The site on this antitoxin poses a mixed chemical problem: its helices offer greasy and aromatic side chains, while an adjoining loop presents a methionine among polar backbone groups. A binder has to cover the nonpolar surface without leaving buried polar atoms unpartnered. Here the binder is an antibody Fv, with heavy (HC) and light (LC) chains each numbered sequentially.

Target: MTKQRYGRPSTGQKGNNRPTVVISRENYDEVDNLSLGTGMSRSAIIDYFISEGLKRARIEEVVIKTKRLVLED

Starting design: VH: EVKLLESGPGLVAPSESLSITCTISGFSITDNDVSWIRQPPGKGLEWLGVIWSDGNTYFNSLFKSRLSITRDNSKSQVFLEMDSLQTDDTAMYYCAKLFSDDDKDYWGQGTSVTVSS VL: EIVMTQSPKFMSTSIGDRVNITCKATQNILGFITWYQQKPGQSPQALIFLASRRFTGVPARFTGSGSGTDFTLTINNVKSEDLADYFCLQFYSPEKTFGSGTKLEIK

Predicted complex (target, then binder):
């Protein structure tokens, strides 16, 4: 079990102490334009695109033959 | 509780101007956008325009020469003005907080405006 | 201006049926579309946002699908209370546009 220092919804960091990530300026500008057009916050636009991208992500099994490597299981 | 309530003149003569007031409680008009939509009797919805949280406006291109949207932040009121009314401007007029980030939009009950001699 | 072409204009259906209502946009709007229900004498009420997400309290029999230019609202297991007009709204651009509407009648 990983310890949860910020807990589930009832504990942990809030407001300005939340972890953040960095995105490219180019993507930020696109998100900003969509935010202005749609009226959604930039965070909501980013979350929307992540959700849409994850829907397209698929896990495929690929069989690779090599002279050295045999994984049967 | 979110509430929007439109108040308008009911009857307007052709070529005259329309003024409608949207009185809002339950959210801040300086933190949210407020849109105006109309619906002619028996017909579809027409988006008219918006006043953004920062006070700037954007209008439907077909109506922009006749429309003005303003607000009074201290009274939590948004105003729609429309000039040069014709009989085909007869409609139910709504103000609304359309979806942006939460999981609902909110509409007023609408106010009926009839343009007739 | 982005035009939303909605079809059909009218539909008559029976309780228990499945109904599809479509909106086609004149340009790519990604998934920035809302679906509305307007019961007789009432203001519109939102059903679906971001093409496929239900607003809180909307029955699961209402589903939305599509992306880009083609969008569908599906009503499964139609009930008598579903008698209403239905509209799509694109909110991709600052100038919002509604579809022309679909009147759903229950036989």
């Amino acid at each position: 079990m990983t310890k949860q220092r910020y807990g589930r919804p009832s504990t942990g960091q809030k407001g300005n102490n939340r972890p953040t990530v960095v995105i490219s300026r180019e993507n930020y500008d696109e998100v900003d334009n969509l935010s202005l057009g749609t009226g959604m916050s930039r965070s909501a636009i980013i979350d929307y695109f992540i959700s849409e991208g994850l829907k397209r992500a698929r896990i495929e099994e690929v069989v690779i033959k090599t002279k050295r490597l045999v994984l049967e299981d | 509780e979110v509430k929007l309530l439109e108040s308008g003149p009911g009857l307007v003569a052709p070529s005259e101007s329309l003024s409608i007031t949207c009185t809002i409680s339950g959210f801040s008009i300086t933190d949210n956008d407020v849109s105006w939509i109309r619906q002619p009797p028996g017909k579809g919805l027409e988006w008219l325009g918006v006043i953004w949280s920062d006070g700037n406006t954007y209008f439907n291109s077909l109506f922009k020469s006749r429309l003005s949207i303003t607000r009074d932040n201290s009274k939590s009121q948004v105003f729609l003005e429309m000039d040069s009314l014709q009989t085909d401007d007869t409609a139910m007029y709504y103000c609304a907080k359309l979806f942006s980030d939460d999981d609902k939009d909110y509409w007023g009950q609408g106010t009926s405006v009839t343009v007739s001699s | 201006e982005i035009v939303m072409t909605q079809s059909p204009k009218f539909m008559s259906t029976s309780i228990g049926d499945r109904v599809n209502i479509t909106c086609k946009a004149t340009q790519n709007i990604l998934g920035f579309i809302t679906w509305y229900q307007q019961k007789p004498g009432q203001s519109p009420q939102a059903l679906i946002f971001l093409a496929s997400r239900r607003f809180t309290g909307v029955p699961a029999r209402f589903t939305g699908s599509g992306s880009g230019t083609d969008f569908t609202l599906t009503i499964n297991n139609v009930k008598s209370e579903d008698l209403a007009d239905y509209f799509c709204l694109q909110f991709y651009s600052p100038e919002k546009t509604f579809g022309s509407g679909t009147k759903l009648e229950i036989k």

The structures and the changes in binding all come from a computational model, and none is measured. Each trial is compared with the parent, the best design up to that point.

## Trial 1: LC 32 and 93

When it comes to LC phenylalanine 32 to tyrosine with LC serine 93 to glycine, predicted binding gets much worse. In the parent, LC Phe32 in CDR-L1 lies against target Thr38, Met40, Ile45 and Tyr48, while LC Ser93 only grazes target Gly37. The variant has no reliable modelled pose, and this trial alone cannot separate the mutations.

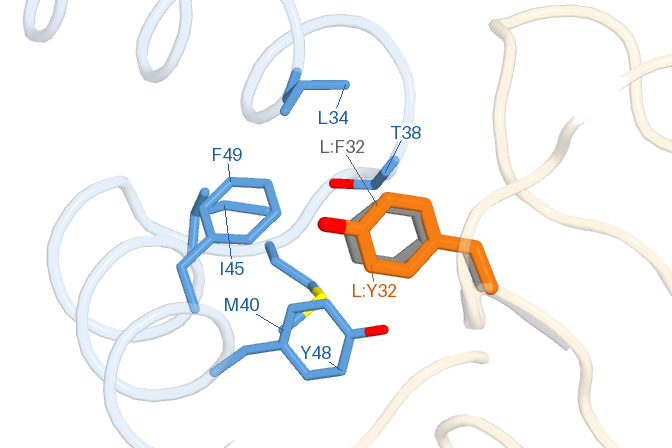
LC phenylalanine 32 to tyrosine on the parent's pose near target Met40, Ile45 and Tyr48, with the old side chain gray, the new one orange and target residues blue. Here and below, any dashes link polar atoms that lie close in one sampled model; a bond that most other predictions lack is treated as absent in the text.

## Trial 2: LC 32

On its own, LC phenylalanine 32 to tyrosine seems to hurt predicted binding badly. The model again fails to place the binder with confidence, so the added hydroxyl is enough to do the damage. It probably finds neither room nor a hydrogen-bond partner in this largely nonpolar patch.

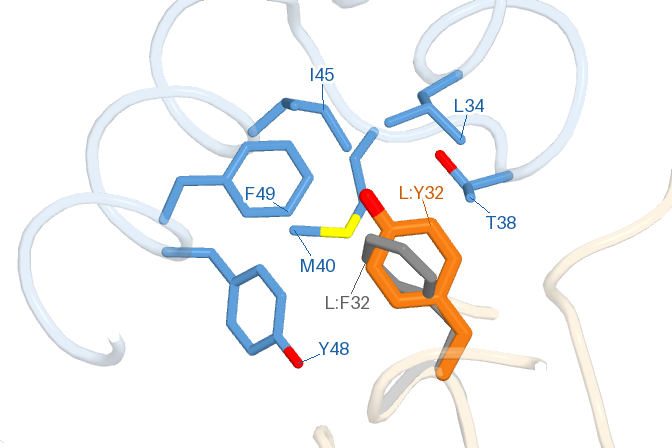
LC phenylalanine 32 to tyrosine on the parent's pose, among target Leu34, Thr38, Met40, Ile45, Tyr48 and Phe49.

## Trial 3: LC 32 and 91

The variant with LC phenylalanine 32 to leucine and LC phenylalanine 91 to tyrosine is predicted to bind far worse. Both original rings, in CDR-L1 and CDR-L3, rest on target Thr38 and Met40. No dependable pose emerges; the smaller leucine, the new hydroxyl or both could be spoiling that shared fit.

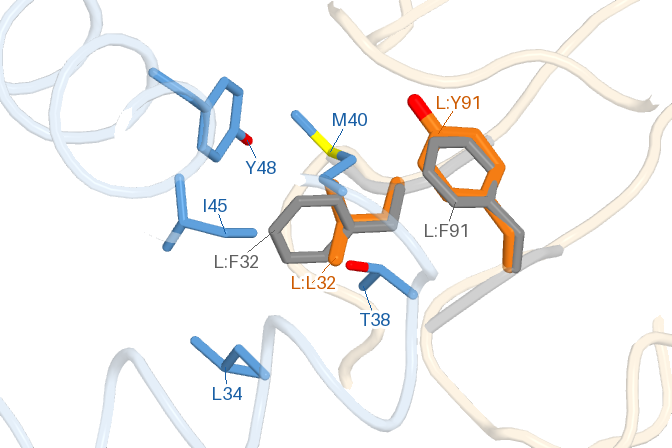
LC phenylalanine 32 to leucine and phenylalanine 91 to tyrosine on the parent's pose, near target Thr38 and Met40.

## Trial 4: HC 98 and LC 91

Consider HC leucine 98 to isoleucine with LC phenylalanine 91 to methionine. Relative to the parent, computed affinity is sharply lowered, and the pose becomes uncertain. HC Leu98 has no consistent target contact, so suspicion falls on trading the flat LC Phe91 ring for a flexible chain. An indirect effect of isoleucine on CDR-H3 remains possible.

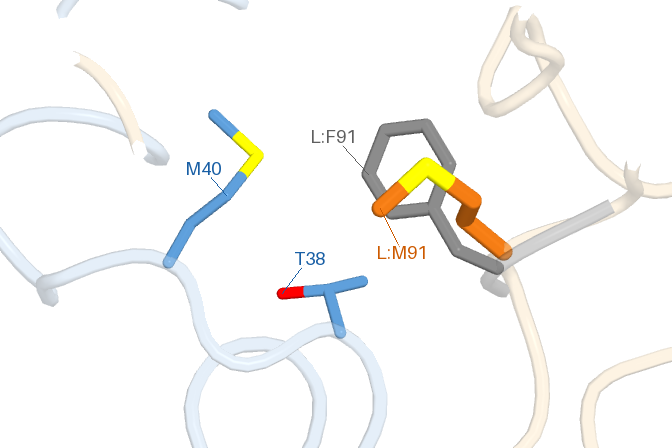
LC phenylalanine 91 to methionine on the parent's pose, beside target Thr38 and Met40.

## Trial 5: LC 50

The sequence containing LC leucine 50 to glycine is expected to bind much more loosely. LC Leu50 in CDR-L2 covers target Met40 and Tyr48, and without it the model finds no convincing pose. Glycine presumably leaves a gap in the nonpolar packing and may also loosen the loop.

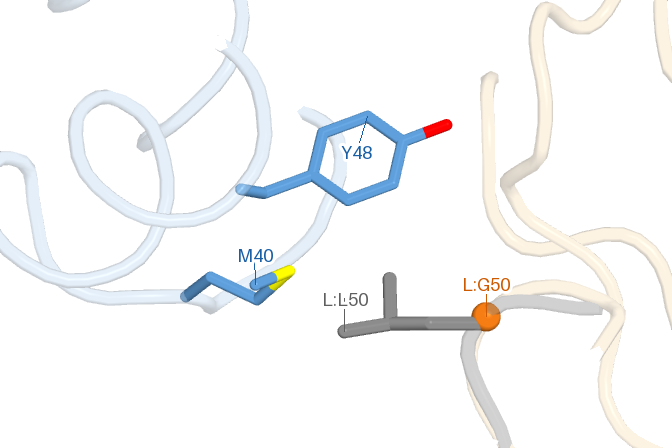
LC leucine 50 to glycine on the parent's pose, beside target Met40 and Tyr48.

## Trial 6: LC 96

With LC lysine 96 to asparagine, the modelled interaction is strongly disfavoured. The parent's lysine reaches from CDR-L3 to hydrogen-bond with the backbone of target Gly37, whereas the variant cannot be placed reliably. Asparagine can also donate a hydrogen bond, but it is uncharged and probably too short.

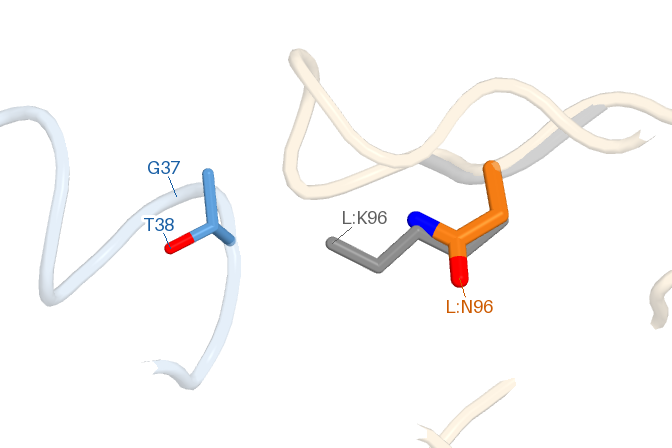
LC lysine 96 to asparagine on the parent's pose, beside target Gly37 and Thr38.

## Trial 7: HC 101 and LC 92

When it comes to HC aspartate 101 to asparagine with LC tyrosine 92 to arginine, predicted binding gets better. HC Asn101 in CDR-H3 keeps the aspartate's packing on target Met40 and its hydrogen bond to the Ser41 backbone, though other contact with Ser41 diminishes. LC Arg92 lies on target Leu34 as the tyrosine did, and the backbone bond from LC Gly31 to target Tyr48 drops out.

These contacts do not explain the gain. A neutral amide may be easier to bury beside methionine, but neither mutation is tested alone. Both are carried into the new parent.

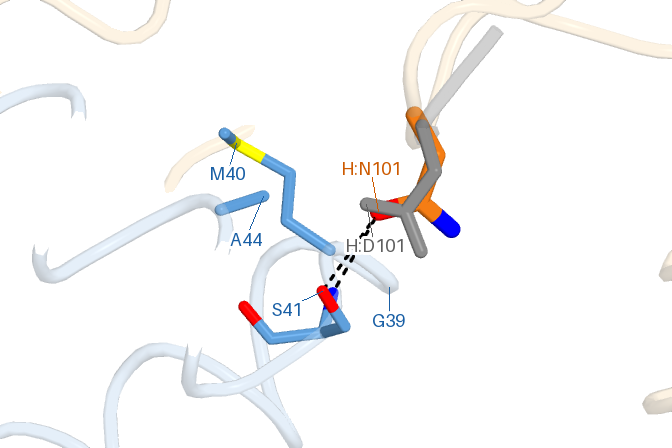
HC aspartate 101 to asparagine, beside target Gly39, Met40, Ser41 and Ala44.

## Trial 8: LC 31 and 32

Combining LC glycine 31 to leucine with LC phenylalanine 32 to threonine seems to hurt predicted binding severely. In this parent, LC Gly31 skims target Tyr48, and LC Phe32 spans target Leu34, Thr38, Met40 and Tyr48. No trustworthy pose remains. Threonine is likely too small to replace the ring, and leucine may crowd its surroundings.

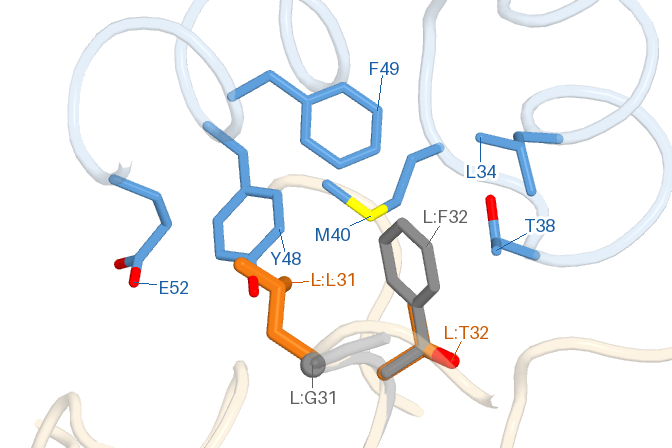
LC glycine 31 to leucine and phenylalanine 32 to threonine on the parent's pose, near target Leu34, Met40 and Tyr48.

## Trial 9: HC 52

The HC tryptophan 52 to arginine variant is predicted to bind better. The tryptophan in CDR-H2 makes no lasting target contact, whereas arginine hydrogen-bonds to the backbone of target Leu36 and Gly37. These residues lie at the end of a helix, where exposed carbonyls plausibly suit a long, positively charged donor. A backbone-to-backbone hydrogen bond also appears between LC Arg92 and target Thr38. This variant becomes the parent.

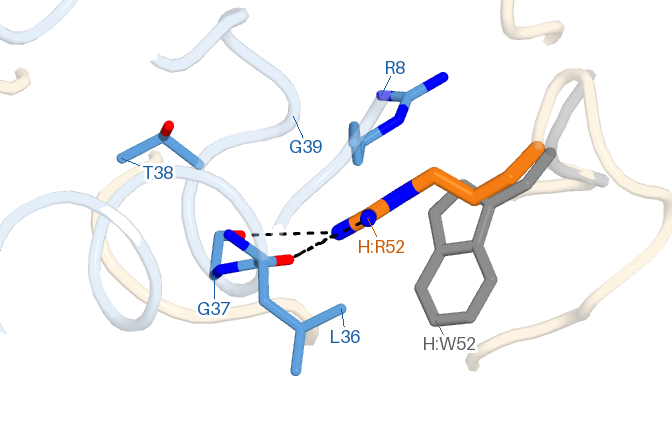
HC tryptophan 52 to arginine, with the old binder laid onto the new pose, near target Leu36, Gly37 and Thr38.

## Trial 10: LC 92

Consider LC arginine 92 to asparagine. Predicted affinity falls far below the parent's, with no well-defined pose. Asparagine could in principle keep the backbone bond to target Thr38, so the likelier loss is the packing on target Leu34. Both tyrosine and arginine are large enough to supply it, while a short amide probably is not.

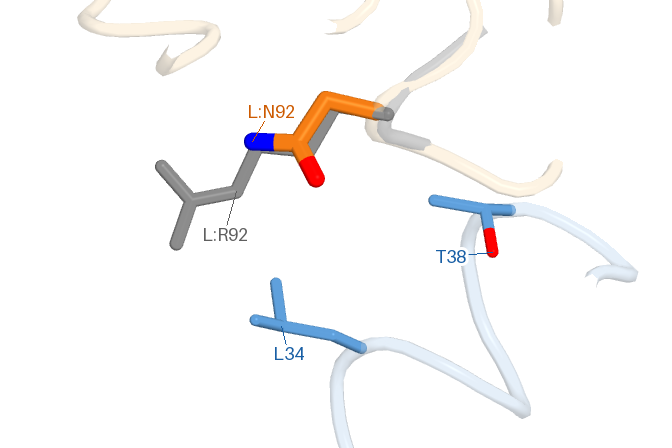
LC arginine 92 to asparagine on the parent's pose, beside target Leu34 and Thr38.

## Trial 11: LC 92 and 94

The sequence containing LC arginine 92 to asparagine and LC proline 94 to glutamine is expected to bind far more loosely. The parent's proline sits against target Gly37 and may stiffen CDR-L3. The variant lacks a credible pose, but so does the asparagine mutation alone, so this shows only that glutamine offers no rescue.

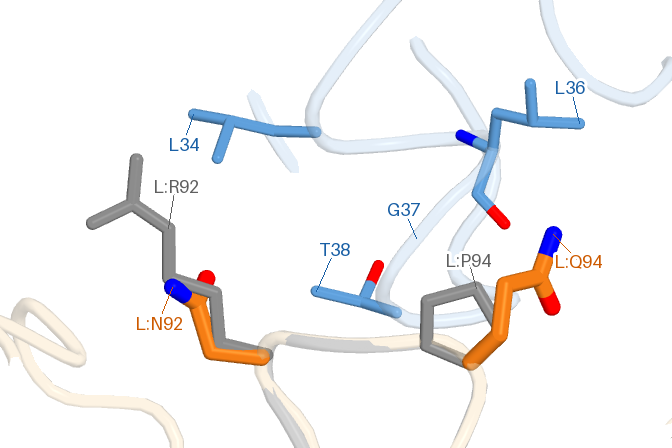
LC arginine 92 to asparagine and proline 94 to glutamine on the parent's pose, near target Leu34, Gly37 and Thr38.

## Trial 12: HC 100 and LC 30

With HC serine 100 to alanine and LC leucine 30 to phenylalanine, the modelled interaction is favoured. Alanine, like serine, only brushes target Gly39 and Met40. LC Phe30 covers target Leu34 and Phe49 as leucine did, and LC Phe32 gains contact with Phe49.

The gain comes despite losing the packing of HC Phe99 on target Met40, a hydrogen bond from HC Asn101 to target Ser41, and a salt bridge from LC Arg53 to target Glu52. A fuller aromatic cluster is a plausible cause, though the mutations are not separated. Both pass into the new parent.

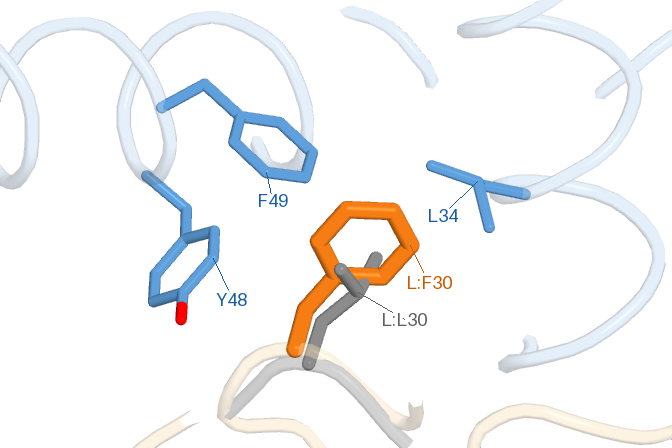
LC leucine 30 to phenylalanine, beside target Leu34, Tyr48 and Phe49.

## Trial 13: LC 53 and 93

When it comes to LC arginine 53 to isoleucine with LC serine 93 to glycine, predicted binding gets worse. The arginine lightly touches target Tyr48, Ser51 and Glu52, while isoleucine makes no stable contact. LC position 93 grazes target Gly37 either way. Lost attraction to Glu52 or a floppier CDR-L3 could be responsible.

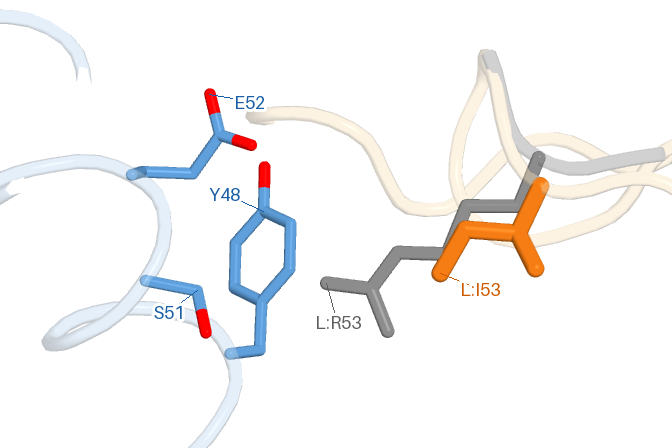
LC arginine 53 to isoleucine, near target Tyr48, Ser51 and Glu52.

## Trial 14: HC 100

HC alanine 100 to threonine seems not to matter for predicted binding. Threonine settles against target Gly39, where alanine only skims Gly39 and Met40. The closer contact brings no clear benefit, so the parent keeps alanine.

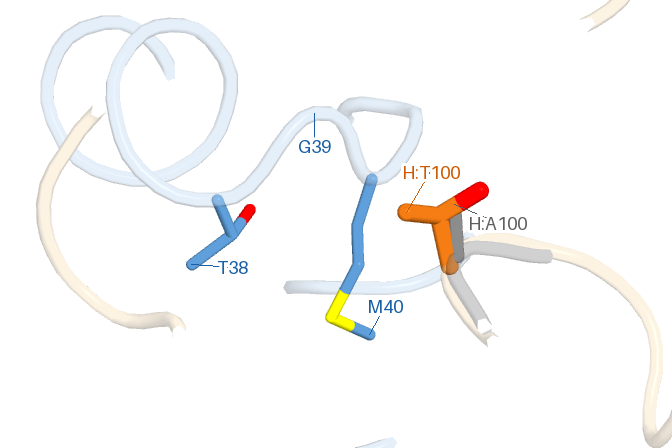
HC alanine 100 to threonine, beside target Thr38, Gly39 and Met40.

## Trial 15: HC 58 and LC 32

The variant with HC tyrosine 58 to glutamate and LC phenylalanine 32 to serine is predicted to bind much worse, and its pose is unresolved. HC Tyr58 hardly reaches target Leu36, whereas LC Phe32 now contacts target Leu34, Thr38, Met40, Ile45, Tyr48 and Phe49. Losing that ring is the likelier cause, although the new negative charge may contribute.

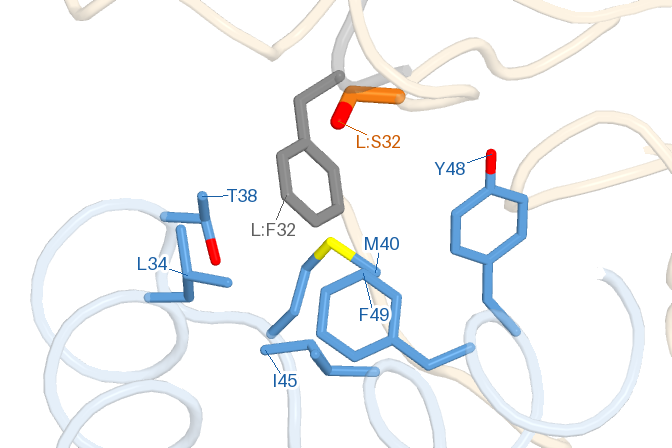
LC phenylalanine 32 to serine, among target Leu34, Thr38, Met40, Ile45, Tyr48 and Phe49.

## The resulting design

The best design is the trial 12 variant, carrying HC Arg52, Ala100 and Asn101 with LC Phe30 and Arg92. It is predicted to bind far better than the start, and its modelled interface is moderately confident.

Final design: VH: EVKLLESGPGLVAPSESLSITCTISGFSITDNDVSWIRQPPGKGLEWLGVIRSDGNTYFNSLFKSRLSITRDNSKSQVFLEMDSLQTDDTAMYYCAKLFANDDKDYWGQGTSVTVSS VL: EIVMTQSPKFMSTSIGDRVNITCKATQNIFGFITWYQQKPGQSPQALIFLASRRFTGVPARFTGSGSGTDFTLTINNVKSEDLADYFCLQFRSPEKTFGSGTKLEIK

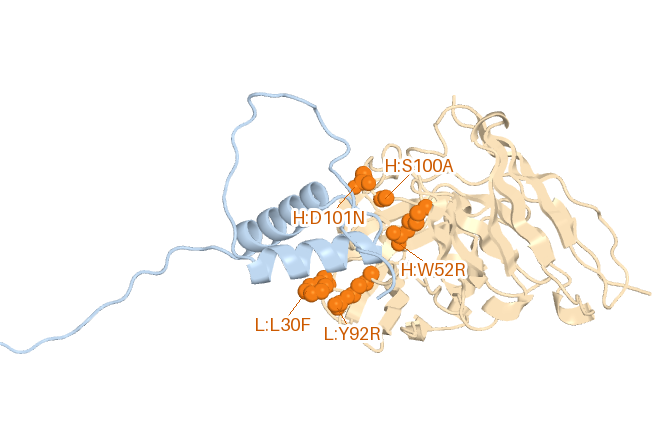
The whole final complex, with the target pale blue, the binder pale orange and side chains that differ from the start as orange spheres.

## What this target wants

The predictions favour a nonpolar LC surface centred on Phe32. Around it, LC Phe30 covers target Leu34 and Phe49, LC Leu50 covers Met40 and Tyr48, and LC Phe91 covers Thr38 and Met40. LC position 92 appears to need a side chain large enough to lie on target Leu34.

Beside this core, they favour hydrogen bonds to the target backbone: long, positive donors at HC Arg52 and LC Lys96 for the Leu36–Gly37 helix end, and HC Asn101 for Ser41. The final model also has the LC Gly31 backbone bonded to target Tyr48. HC position 100 accepts alanine or threonine.

The clearest things to avoid are a hydroxyl on the LC Phe32 ring, glycine at LC 50, and a short amide at LC 92 or 96. Other replacements of LC Phe32 and Phe91 also fare poorly in the model, though only in combination with a second mutation.